The starting design was an antibody Fv set against the fructose-specific IIB component of a phosphotransferase system (PTS) from the Terrabacteria group. Every structure and every effect on binding described here was computed, and none was measured.

Target: MNIVAVTACATGVAHTFMAKRAIEDAAKKRGHDIKVETQGATGIEDALTPEDLKAADILILATDIKLAKMERFDQVKKVTIPVSTAIKNANGVIKRIEEKLES

Starting design: VH: EVQLQESGPSLVKPSQTLSLTCSVTGDSVTDNVWNWIRKFPGNKLEYMGYIIPQGSTGYNPSLKSRISITRDTSKNQYYLQLNSVTTEDTATYYCARWNLDSTEVYWGQGTTLTVSS VL: DVLMTQTPLSLPVSLGDQASISCRSSQSLTLIDGTDALEWYLQKPGQSPKLLIYKASNLVSGVPDRFSGSGSGTDFTLKISRVEAEDLGVYYCFQTASEPFTFGAGTKLELK

Here is the predicted structure of the unmutated complex.
């Protein structure tokens, strides 16, 4: 699958990067393409393009806050999880997405 | 009630691999964020890296080719390995836990490691 | 890397003095929600570092109210209204706004 994600944490940008690494590792381990945008102190980094969003099978929103430029995601199949869920169990999240989309 | 205790050699020769253990009680190494930090002579602190509950790691880029952080859940321990050490790696090494859901921070007592011929 | 510059590096005081420590970052530490990813630690002689202040201005539970943190963006200050003997040691600012996470060089608070 082509998976895209956005991570953002209100209380610490450290968790934003930890969630990004967790999602990247889980997706790669299970054989998926992955691109992760972060929203942090300097704004949006590794921004998802319209082309990325069009090609995506699913968007994961790993966030505890309202994201910048949310209208970009209006037409994309998406799931929303807490940042802590990504840090603790991104593998389980990716597995559940596989079961839902590939069945 | 969370306690962290560093252990390992106090002396390592240049070009060898440094290996340290952090033994944890009062929490599981599969919960929260587990860190390594070091303090050089002269009191400078350097953040080295972490392991998170899912098992992913993040490393300081200055160390990325040399550093490895791993864990053993059955022993409730996590580890630091630093390859190809030089005298500039002489420092006091700390393990530390950052809580995901609070401001609680626990540090070990630190262990001093000298790199010398 | 985000450079954290602390001034002064050494701060000799008498007990009861006010103390003020500055920390400047090479880029903004302000998060999307308007808070700053800046912490202050104290390491007393023979002890491990202890967190005093998080998000630039919030005191950790149990930290005396003579400590305060202020500032935003790139400029931050730790103040002690009346220095006590238990406050002596090395103070570090620490940022988690960008990887790698970085400490300031430390400010040694010591008796004259």
């Amino acid at each position: 699958m082509n998976i895209v994600a956005v991570t953002a944490c209100a209380t610490g940008v450290a968790h934003t990067f930890m969630a990004k690494r967790a999602i990247e590792d889980a997706a790669k381990k299970r054989g998926h393409d992955i691109k992760v945008e972060t929203q942090g102190a300097t704004g949006i980094e590794d921004a998802l393009t319209p082309e990325d969003l069009k090609a995506a099978d699913i968007l994961i929103l790993a966030t505890d806050i309202k994201l910048a430029k949310m209208e970009r995601f209006d037409q994309v199949k998406k799931v929303t999880i807490p940042v802590s869920t990504a840090i603790k169990n991104a593998n389980g999240v990716i597995k559940r997405i596989e079961e839902k989309l590939e069945s | 009630e969370v306690q962290l205790q560093e252990s390992g050699p106090s002396l390592v020769k240049p070009s060898q691999t440094l290996s340290l253990t952090c033994s944890v009680t009062g929490d599981s190494v599969t919960d929260n964020v587990w860190n390594w930090i070091r303090k050089f002579p002269g009191n400078k602190l350097e953040y080295m890296g972490y392991i998170i509950p899912q098992g992913s790691t993040g490393y300081n880029p200055s160390l990325k080719s040399r550093i490895s952080i791993t864990r053993d859940t059955s022993k409730n321990q996590y580890y630091l390995q630093l390859n190809s050490v030089t005298t500039e790696d002489t420092a006091t090494y700390y393990c530390a836990r950052w809580n995901l859901d609070s401001t609680e921070v626990y540090w070990g007592q630190g262990t001093t490691l000298t790199v010398s011929s | 890397d985000v450079l954290m510059t602390q001034t002064p590096l050494s701060l000799p005081v008498s007990l009861g003095d006010q103390a003020s420590i500055s920390c400047r970052s090479s880029q903004s530490l302000t998060l999307i929600d308007g808070t700053d990813a800046l912490e202050w630690y104290l390491q007393k002689p023979g002890q491990s570092p202890k967190l005093l202040i998080y998000k630039a201005s919030n005191l950790v539970s149990g930290v005396p109210d003579r400590f305060s943190g202020s500032g935003s963006g790139t400029d931050f200050t730790l103040k002690i209204s009346r220095v006590e003997a238990e406050d002596l040691g090395v103070y570090y600012c620490f940022q988690t706004a960008s990887e790698p996470f970085t400490f300031g060089a430390g400010t040694k608070l010591e008796l004259k």

Heavy-chain residues are marked H: and light-chain residues L:, numbered sequentially along each chain; target residues have no prefix. The heavy chain lay across the helical residues Met18, Arg21 and Asp25 and reached Ile87 and Lys88. The light chain met Val13, Ala14 and Phe17 and the loops around Ala10 and Ile65. Salt bridges joined L:Glu99 to Arg21 and H:Asp101 to Lys88.

## Mutant 1: H:Q54E and L:A97G

H:Gln54, in CDR-H2, had touched Ala22, Asn89 and Ala90 and hydrogen-bonded to Asn91 and the Ile87 backbone. L:Ala97, in CDR-L3, had grazed Val13, Phe17 and Ala41. Together, H:Q54E and L:A97G made for a better predicted binder, which became the running best.

H:Glu54 traded the Ile87 bond for bonds to the backbone of Ala90 and Asn91, while L:Gly97 stayed in faint contact. A carboxylate suits the exposed amides at the start of a helix, which may explain the gain, though neither mutation was tested alone.

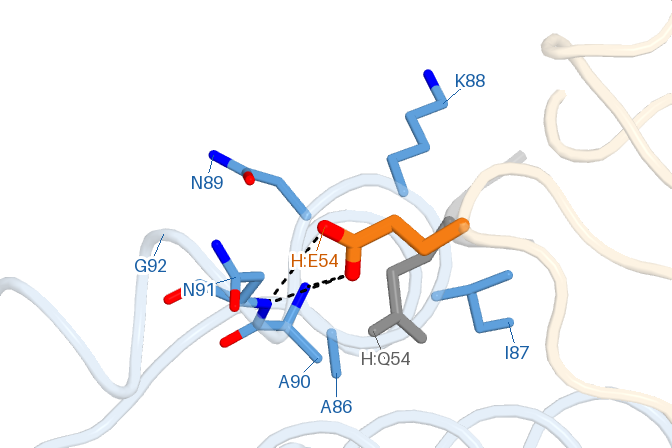
H:Q54E beside target residues Ile87 to Asn91, with the old side chain gray, the new one orange and the target blue. The close-ups each come from a single predicted structure, whose polar contacts are dashed; the text goes by what most predictions agree on, which may be fewer bonds.

## Mutant 2: L:F101N

L:Phe101, in CDR-L3, had rested on Ala14. The L:F101N variant reduced predicted binding relative to the running best.

The asparagine hardly reached Ala14, and H:Trp98 lost its contact with Met18. A small polar group was probably a poor cover for this nonpolar patch, and the ring may also have supported the tryptophan.

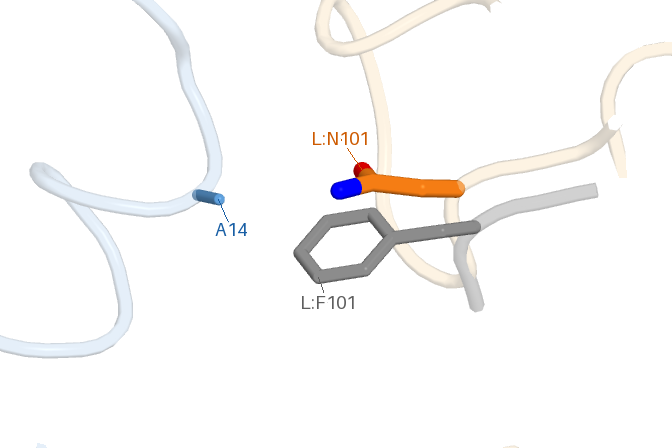
L:F101N with the target's Ala14.

## Mutant 3: L:L31I and L:G97I

L:Leu31, in CDR-L1, had lain against Ala41, and L:Gly97 had skimmed Val13 and Ala41. Once L:L31I and L:G97I were in the sequence, expected affinity was far lower.

Both isoleucines found nonpolar partners, L:Ile31 at Ala10 and Val13 and L:Ile97 at Val13 and Ala41. Yet H:Glu54 lost its bonds to Ala90 and Asn91. The branched side chains may have shifted the whole Fv, although their separate effects were unknown.

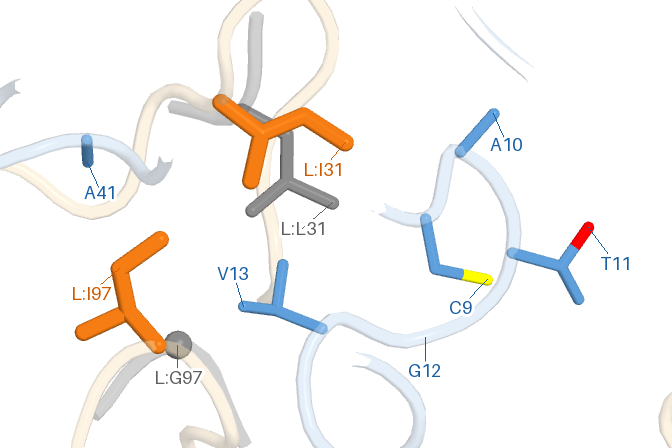
L:L31I and L:G97I near the target's Ala10, Val13 and Ala41.

## Mutant 4: L:E99Y

L:Glu99, in CDR-L3, had leaned on Phe17 while pairing with Arg21. The binder bearing L:E99Y was predicted to underperform the running best by a wide margin.

It could not be placed reliably on the target. Tyrosine removed the charge facing Arg21 and added a bulky ring, and either could have been responsible.

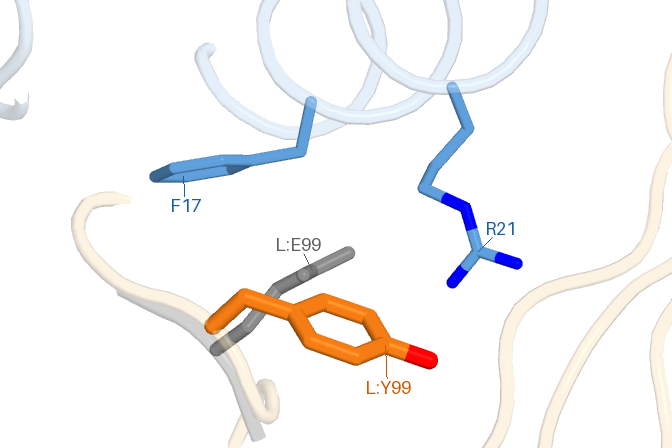
L:E99Y with the target's Phe17 and Arg21.

## Mutant 5: H:V33Y

H:Val33, in CDR-H1, had sat against Met18. H:V33Y made for a much worse binder in the prediction.

The tyrosine kept that contact and added packing and a hydrogen bond to His15, but H:Trp98 came away from Met18. The ring probably crowded a site already shared by several side chains, at a cost the new bond could not repay.

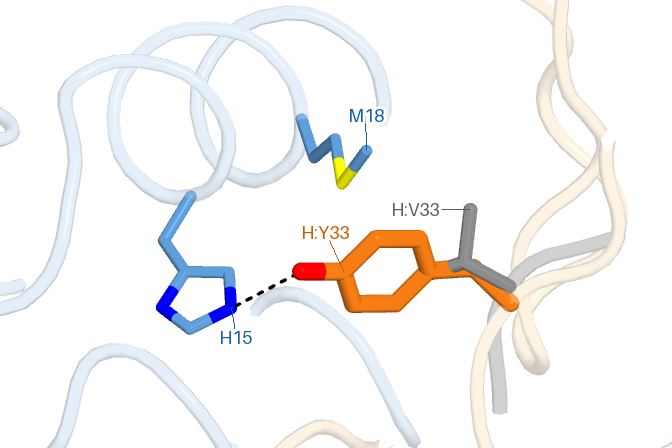
H:V33Y with the target's His15 and Met18.

## Mutant 6: H:I52L

H:Ile52, in CDR-H2, had touched Met18, Ala22 and Ile87. The H:I52L variant improved computed binding and became the running best.

Leucine kept Met18 and Ile87 and gave up Ala22, so added contact did not explain the gain. Moving the branch one carbon outward may have let the same nonpolar volume fit more comfortably between the two target helices.

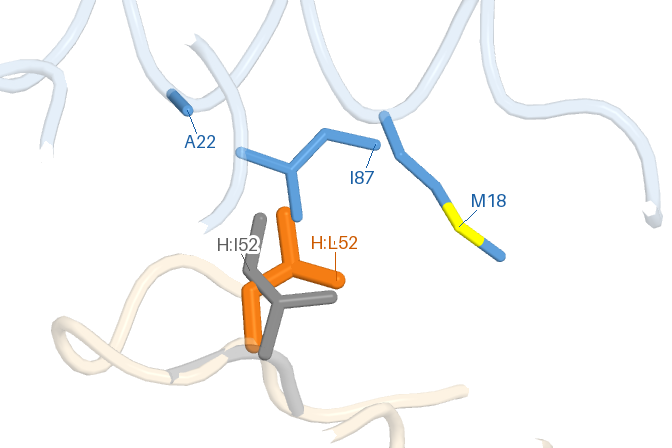
H:I52L among the target's Met18, Ala22 and Ile87.

## Mutant 7: L:S28T

L:Ser28, in CDR-L1, had only brushed Ala41. With L:S28T in place, expected affinity was about the same, and the mutation was not kept.

Threonine touched Ala41 just as lightly. At this rim position, an extra methyl group apparently had little to gain or disturb.

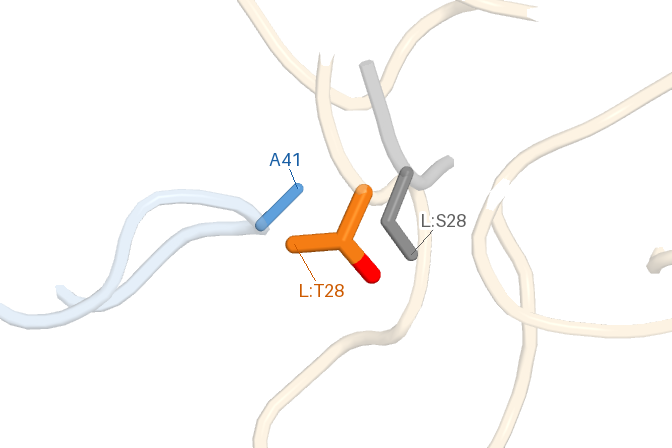
L:S28T near the target's Ala41.

## Mutant 8: H:T57N and H:D101E

H:Thr57, in CDR-H2, had grazed Arg21, and H:Asp101, in CDR-H3, had paired with Lys88. The binder bearing H:T57N and H:D101E performed much like the running best in the prediction, and did not replace it.

H:Asn57 remained peripheral, near Arg21 and Asp25, and H:Glu101 preserved the salt bridge. The flexible lysine could presumably meet an acid of either length.

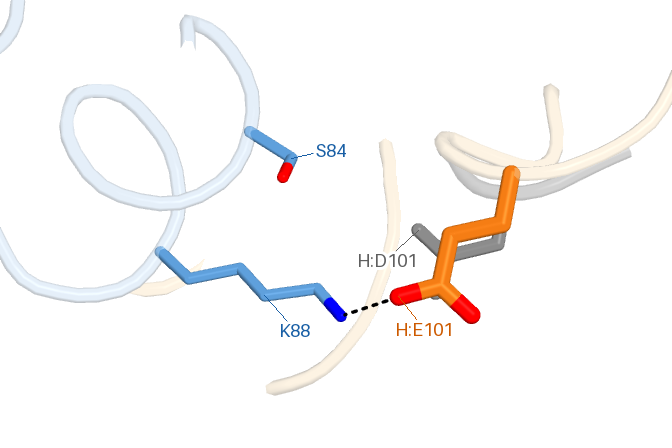
H:D101E with the target's Ser84 and Lys88.

## Mutant 9: H:Y50R

H:Tyr50, in CDR-H2, had covered Met18 and Arg21 and hydrogen-bonded to the latter. Against the target, H:Y50R made for a far worse predicted binder.

The new arginine still reached Met18 but brought its positive charge close to Arg21. Repulsion, added to the loss of the ring and its hydrogen bond, was the likely cause.

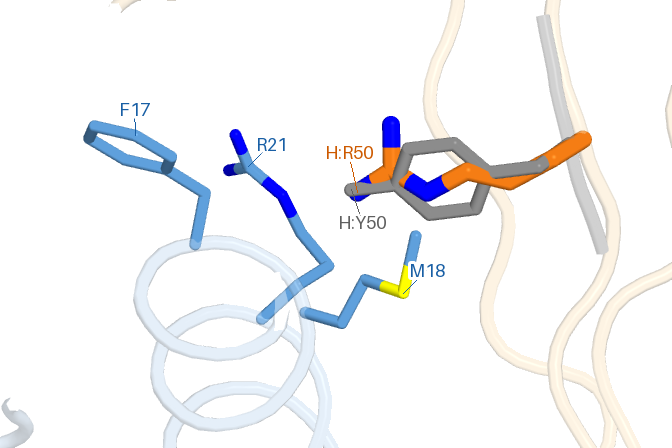
H:Y50R with the target's Phe17, Met18 and Arg21.

## Mutant 10: L:L29N and L:T30D

L:Leu29 and L:Thr30, in CDR-L1, had both been in marginal contact with Ala41. The variant with L:L29N and L:T30D did essentially nothing to modelled binding, and the running best stood.

L:Asn29 bonded to the backbone of Gly40 and Ala41 and lay along Ala41 to Gly43, while L:Asp30 found no lasting partner. L:Leu31 moved from Ala41 to Gly43 and Ile44. The new bonds may only have repaid the cost of rearranging the loop and shedding water.

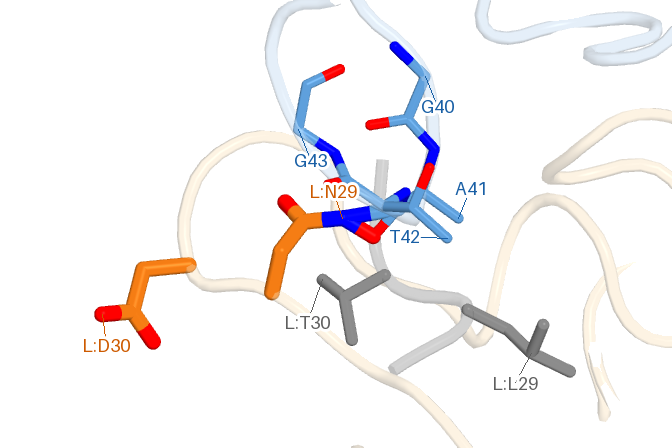
L:L29N and L:T30D near target residues Gly40 to Gly43, with the old binder laid onto the new pose.

## Mutant 11: H:S56H

H:Ser56, in CDR-H2, had hydrogen-bonded to Asp25. Once H:S56H was in the sequence, predicted affinity was lower.

Histidine also bonded to Asp25, and it packed against that residue and Ala22, so the contacts gave no clear reason for the decline. A small hydroxyl may simply have fitted better so close to the helix.

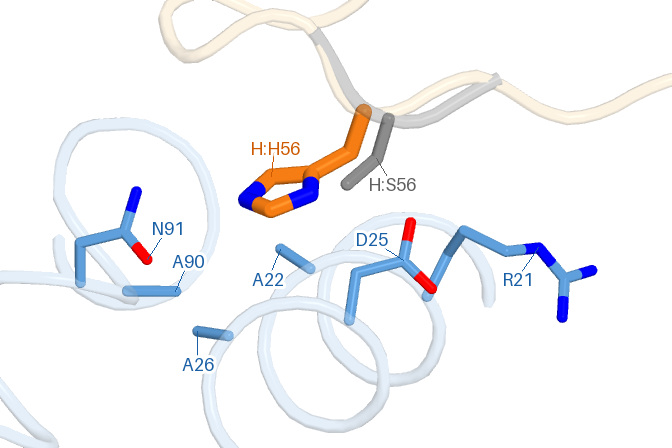
H:S56H near the target's Arg21, Ala22 and Asp25.

## Mutant 12: H:L100K and L:K55R

H:Leu100, in CDR-H3, had nestled against His15, Ile87 and Lys88, and L:Lys55, in CDR-L2, against Thr11. The binder bearing H:L100K and L:K55R was computed to underperform the running best.

H:Lys100 made only a backbone hydrogen bond to His15, and L:Arg55 scarcely met Ala10 and Thr11. H:Leu52 lost Ile87, and the salt bridge from H:Asp101 to Lys88 broke. A cation replacing leucine near Lys88 plausibly loosened this side, though the arginine may have contributed.

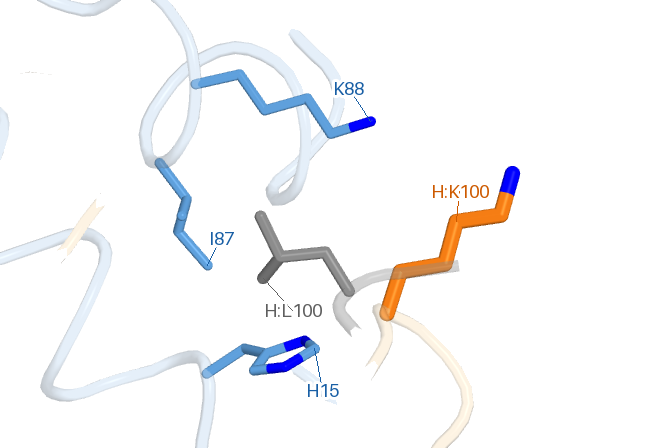
H:L100K with the target's His15, Ile87 and Lys88.

## Mutant 13: H:S56Y and L:E99W

H:Ser56 had bonded to Asp25, and L:Glu99 had engaged Phe17 and Arg21. H:S56Y with L:E99W made for a much worse modelled binder.

H:Tyr56 spread over Ala22, Asp25 and Ala26 without the hydrogen bond, while L:Trp99 lost the salt bridge and barely met Phe17. Rings had already fared poorly at each position alone, so both probably contributed.

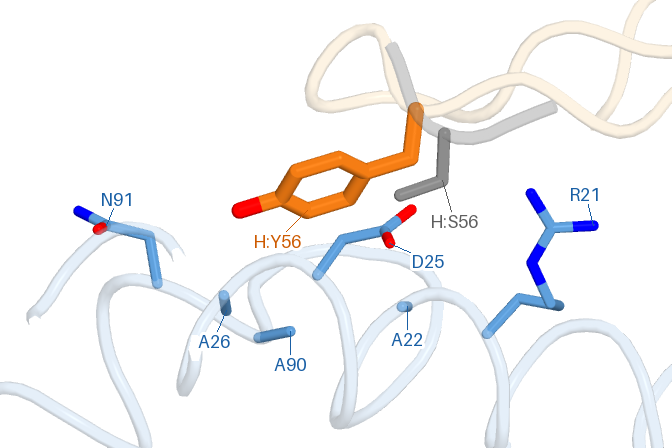
H:S56Y near the target's Ala22, Asp25 and Ala26.

## Mutant 14: H:L52K and L:E99K

H:Leu52 had spanned Met18 and Ile87, and L:Glu99 had lain on Phe17, paired with Arg21. The variant with H:L52K and L:E99K sharply reduced predicted binding.

No dependable binding geometry emerged. One lysine would have put a charge in a nonpolar site and the other would have faced Arg21, so either might have sufficed.

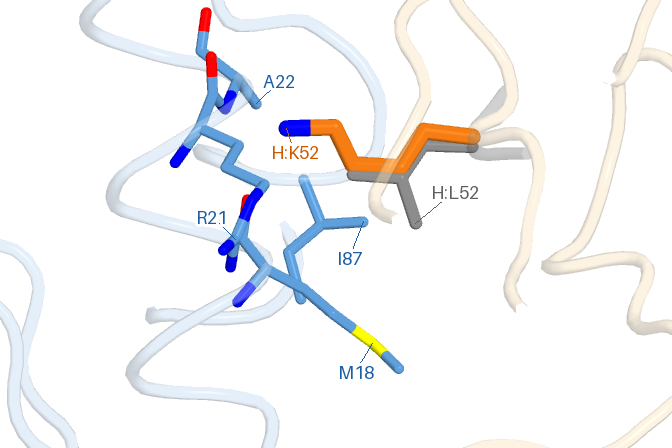
H:L52K near the target's Met18, Arg21, Ala22 and Ile87, with the variant laid onto the earlier design's pose.

## Mutant 15: H:P53G and L:E39K

H:Pro53, in CDR-H2, had pressed on Ile87 and Lys88, whereas L:Glu39, in CDR-L1, had only skimmed Val13. With H:P53G and L:E39K in the sequence, expected affinity was far lower.

The placement of the Fv became uncertain. Glycine would have removed both the packing and the stiffness of proline, and the charge reversal may have unsettled the light chain, but the effects could not be separated.

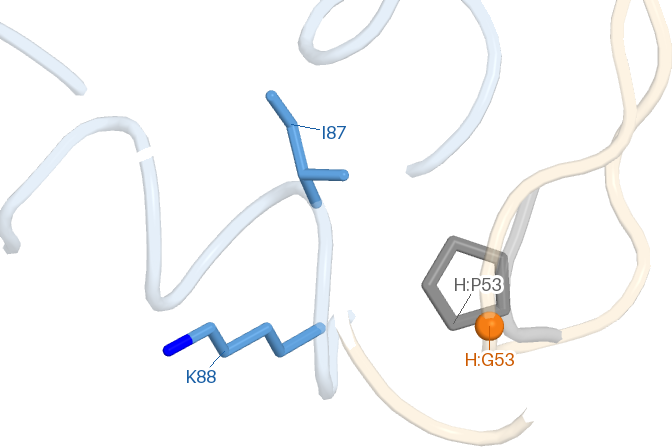
H:P53G with the target's Ile87 and Lys88.

## Mutant 16: H:T57D and L:E99Q

H:Thr57 had been at the edge of Arg21, while L:Glu99 had supplied its salt bridge and touched Phe17. The binder bearing H:T57D and L:E99Q was predicted to perform like the running best, and was not carried forward.

L:Gln99 kept Phe17 but lost the ion pair, and H:Asp57 formed its own salt bridge and a backbone hydrogen bond with Arg21. The acid may have compensated from the other chain, or the glutamate's shape may have mattered more than its charge.

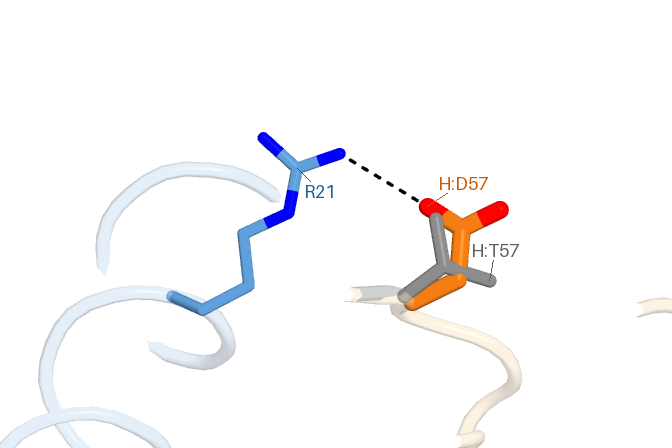
H:T57D with the target's Arg21.

## Mutant 17: H:L52F

H:Leu52 had filled the space between Met18 and Ile87. H:L52F made for a far worse binder in the calculation.

The mutant had no well-defined position on the target. Since phenylalanine is also nonpolar, its size and rigid shape were the likely obstacles in a site that had accepted isoleucine and leucine.

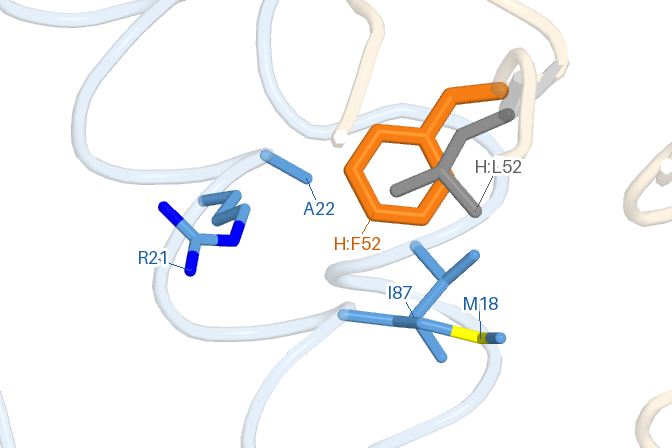
H:L52F with the target's Met18, Arg21, Ala22 and Ile87.

## Mutant 18: L:D33N

L:Asp33, in CDR-L1, had made slight contact with Ala10 and Ile65. The L:D33N variant improved predicted binding and became the running best.

Asparagine settled against Ile65, and L:Leu31 gained contact with Ala10. A neutral amide is easier to strip of water than a carboxylate, which probably let the loop approach these nonpolar residues.

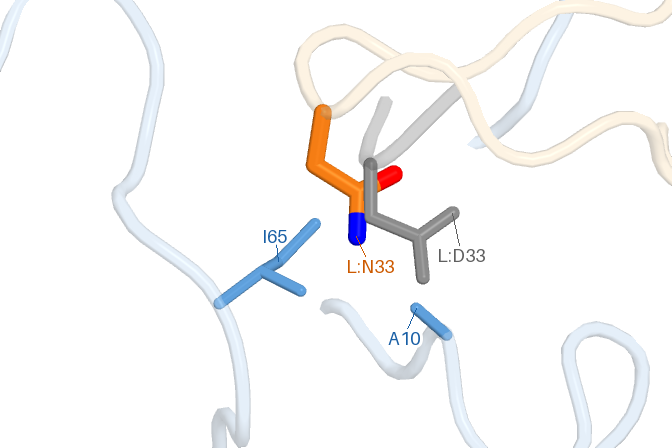
L:D33N with the target's Ala10 and Ile65.

## The resulting design

The best design overall carried H:Q54E, H:I52L, L:D33N and L:A97G. It was predicted to bind far better than the starting design, with a confidently modelled interface in which L:Gly97 made a backbone hydrogen bond to Ala41.

Final design: VH: EVQLQESGPSLVKPSQTLSLTCSVTGDSVTDNVWNWIRKFPGNKLEYMGYILPEGSTGYNPSLKSRISITRDTSKNQYYLQLNSVTTEDTATYYCARWNLDSTEVYWGQGTTLTVSS VL: DVLMTQTPLSLPVSLGDQASISCRSSQSLTLINGTDALEWYLQKPGQSPKLLIYKASNLVSGVPDRFSGSGSGTDFTLKISRVEAEDLGVYYCFQTGSEPFTFGAGTKLELK

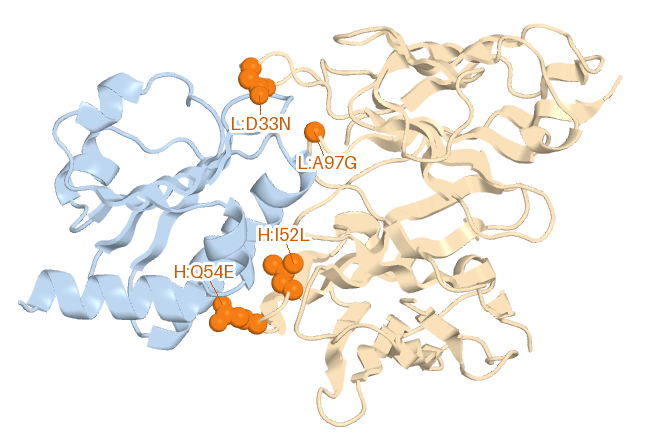
The final complex, with the target pale blue, the binder pale orange and the side chains that differ from the start as orange spheres.

## What the target favored

The predictions favored a closely fitted nonpolar core over Ala14, Met18 and Ile87. H:Val33, H:Tyr50, H:Leu52 and H:Trp98 surrounded Met18, H:Pro53 and H:Leu100 covered Ile87, and L:Phe101 covered Ala14. Leucine was the best residue tried at H:52, and aromatic rings there or at H:33 were strongly disfavored.

Around this core, the predictions favored acids facing Arg21 and Lys88. Either acid appeared to serve at H:101, and glutamine was tolerated at L:99 when H:57 was aspartate. Asp25 suited a small hydrogen-bonding residue at H:56, and the Ile65 loop a neutral amide at L:33. Glutamate at H:54, bonding to the backbone of Ala90 and Asn91, was favored together with glycine at L:97.

The changes to avoid, by these predictions, were positive charges near Arg21 or in the nonpolar core, and rings at H:56 or L:99. Extra contacts alone were a poor guide, since several mutants gained them with no gain in expected affinity.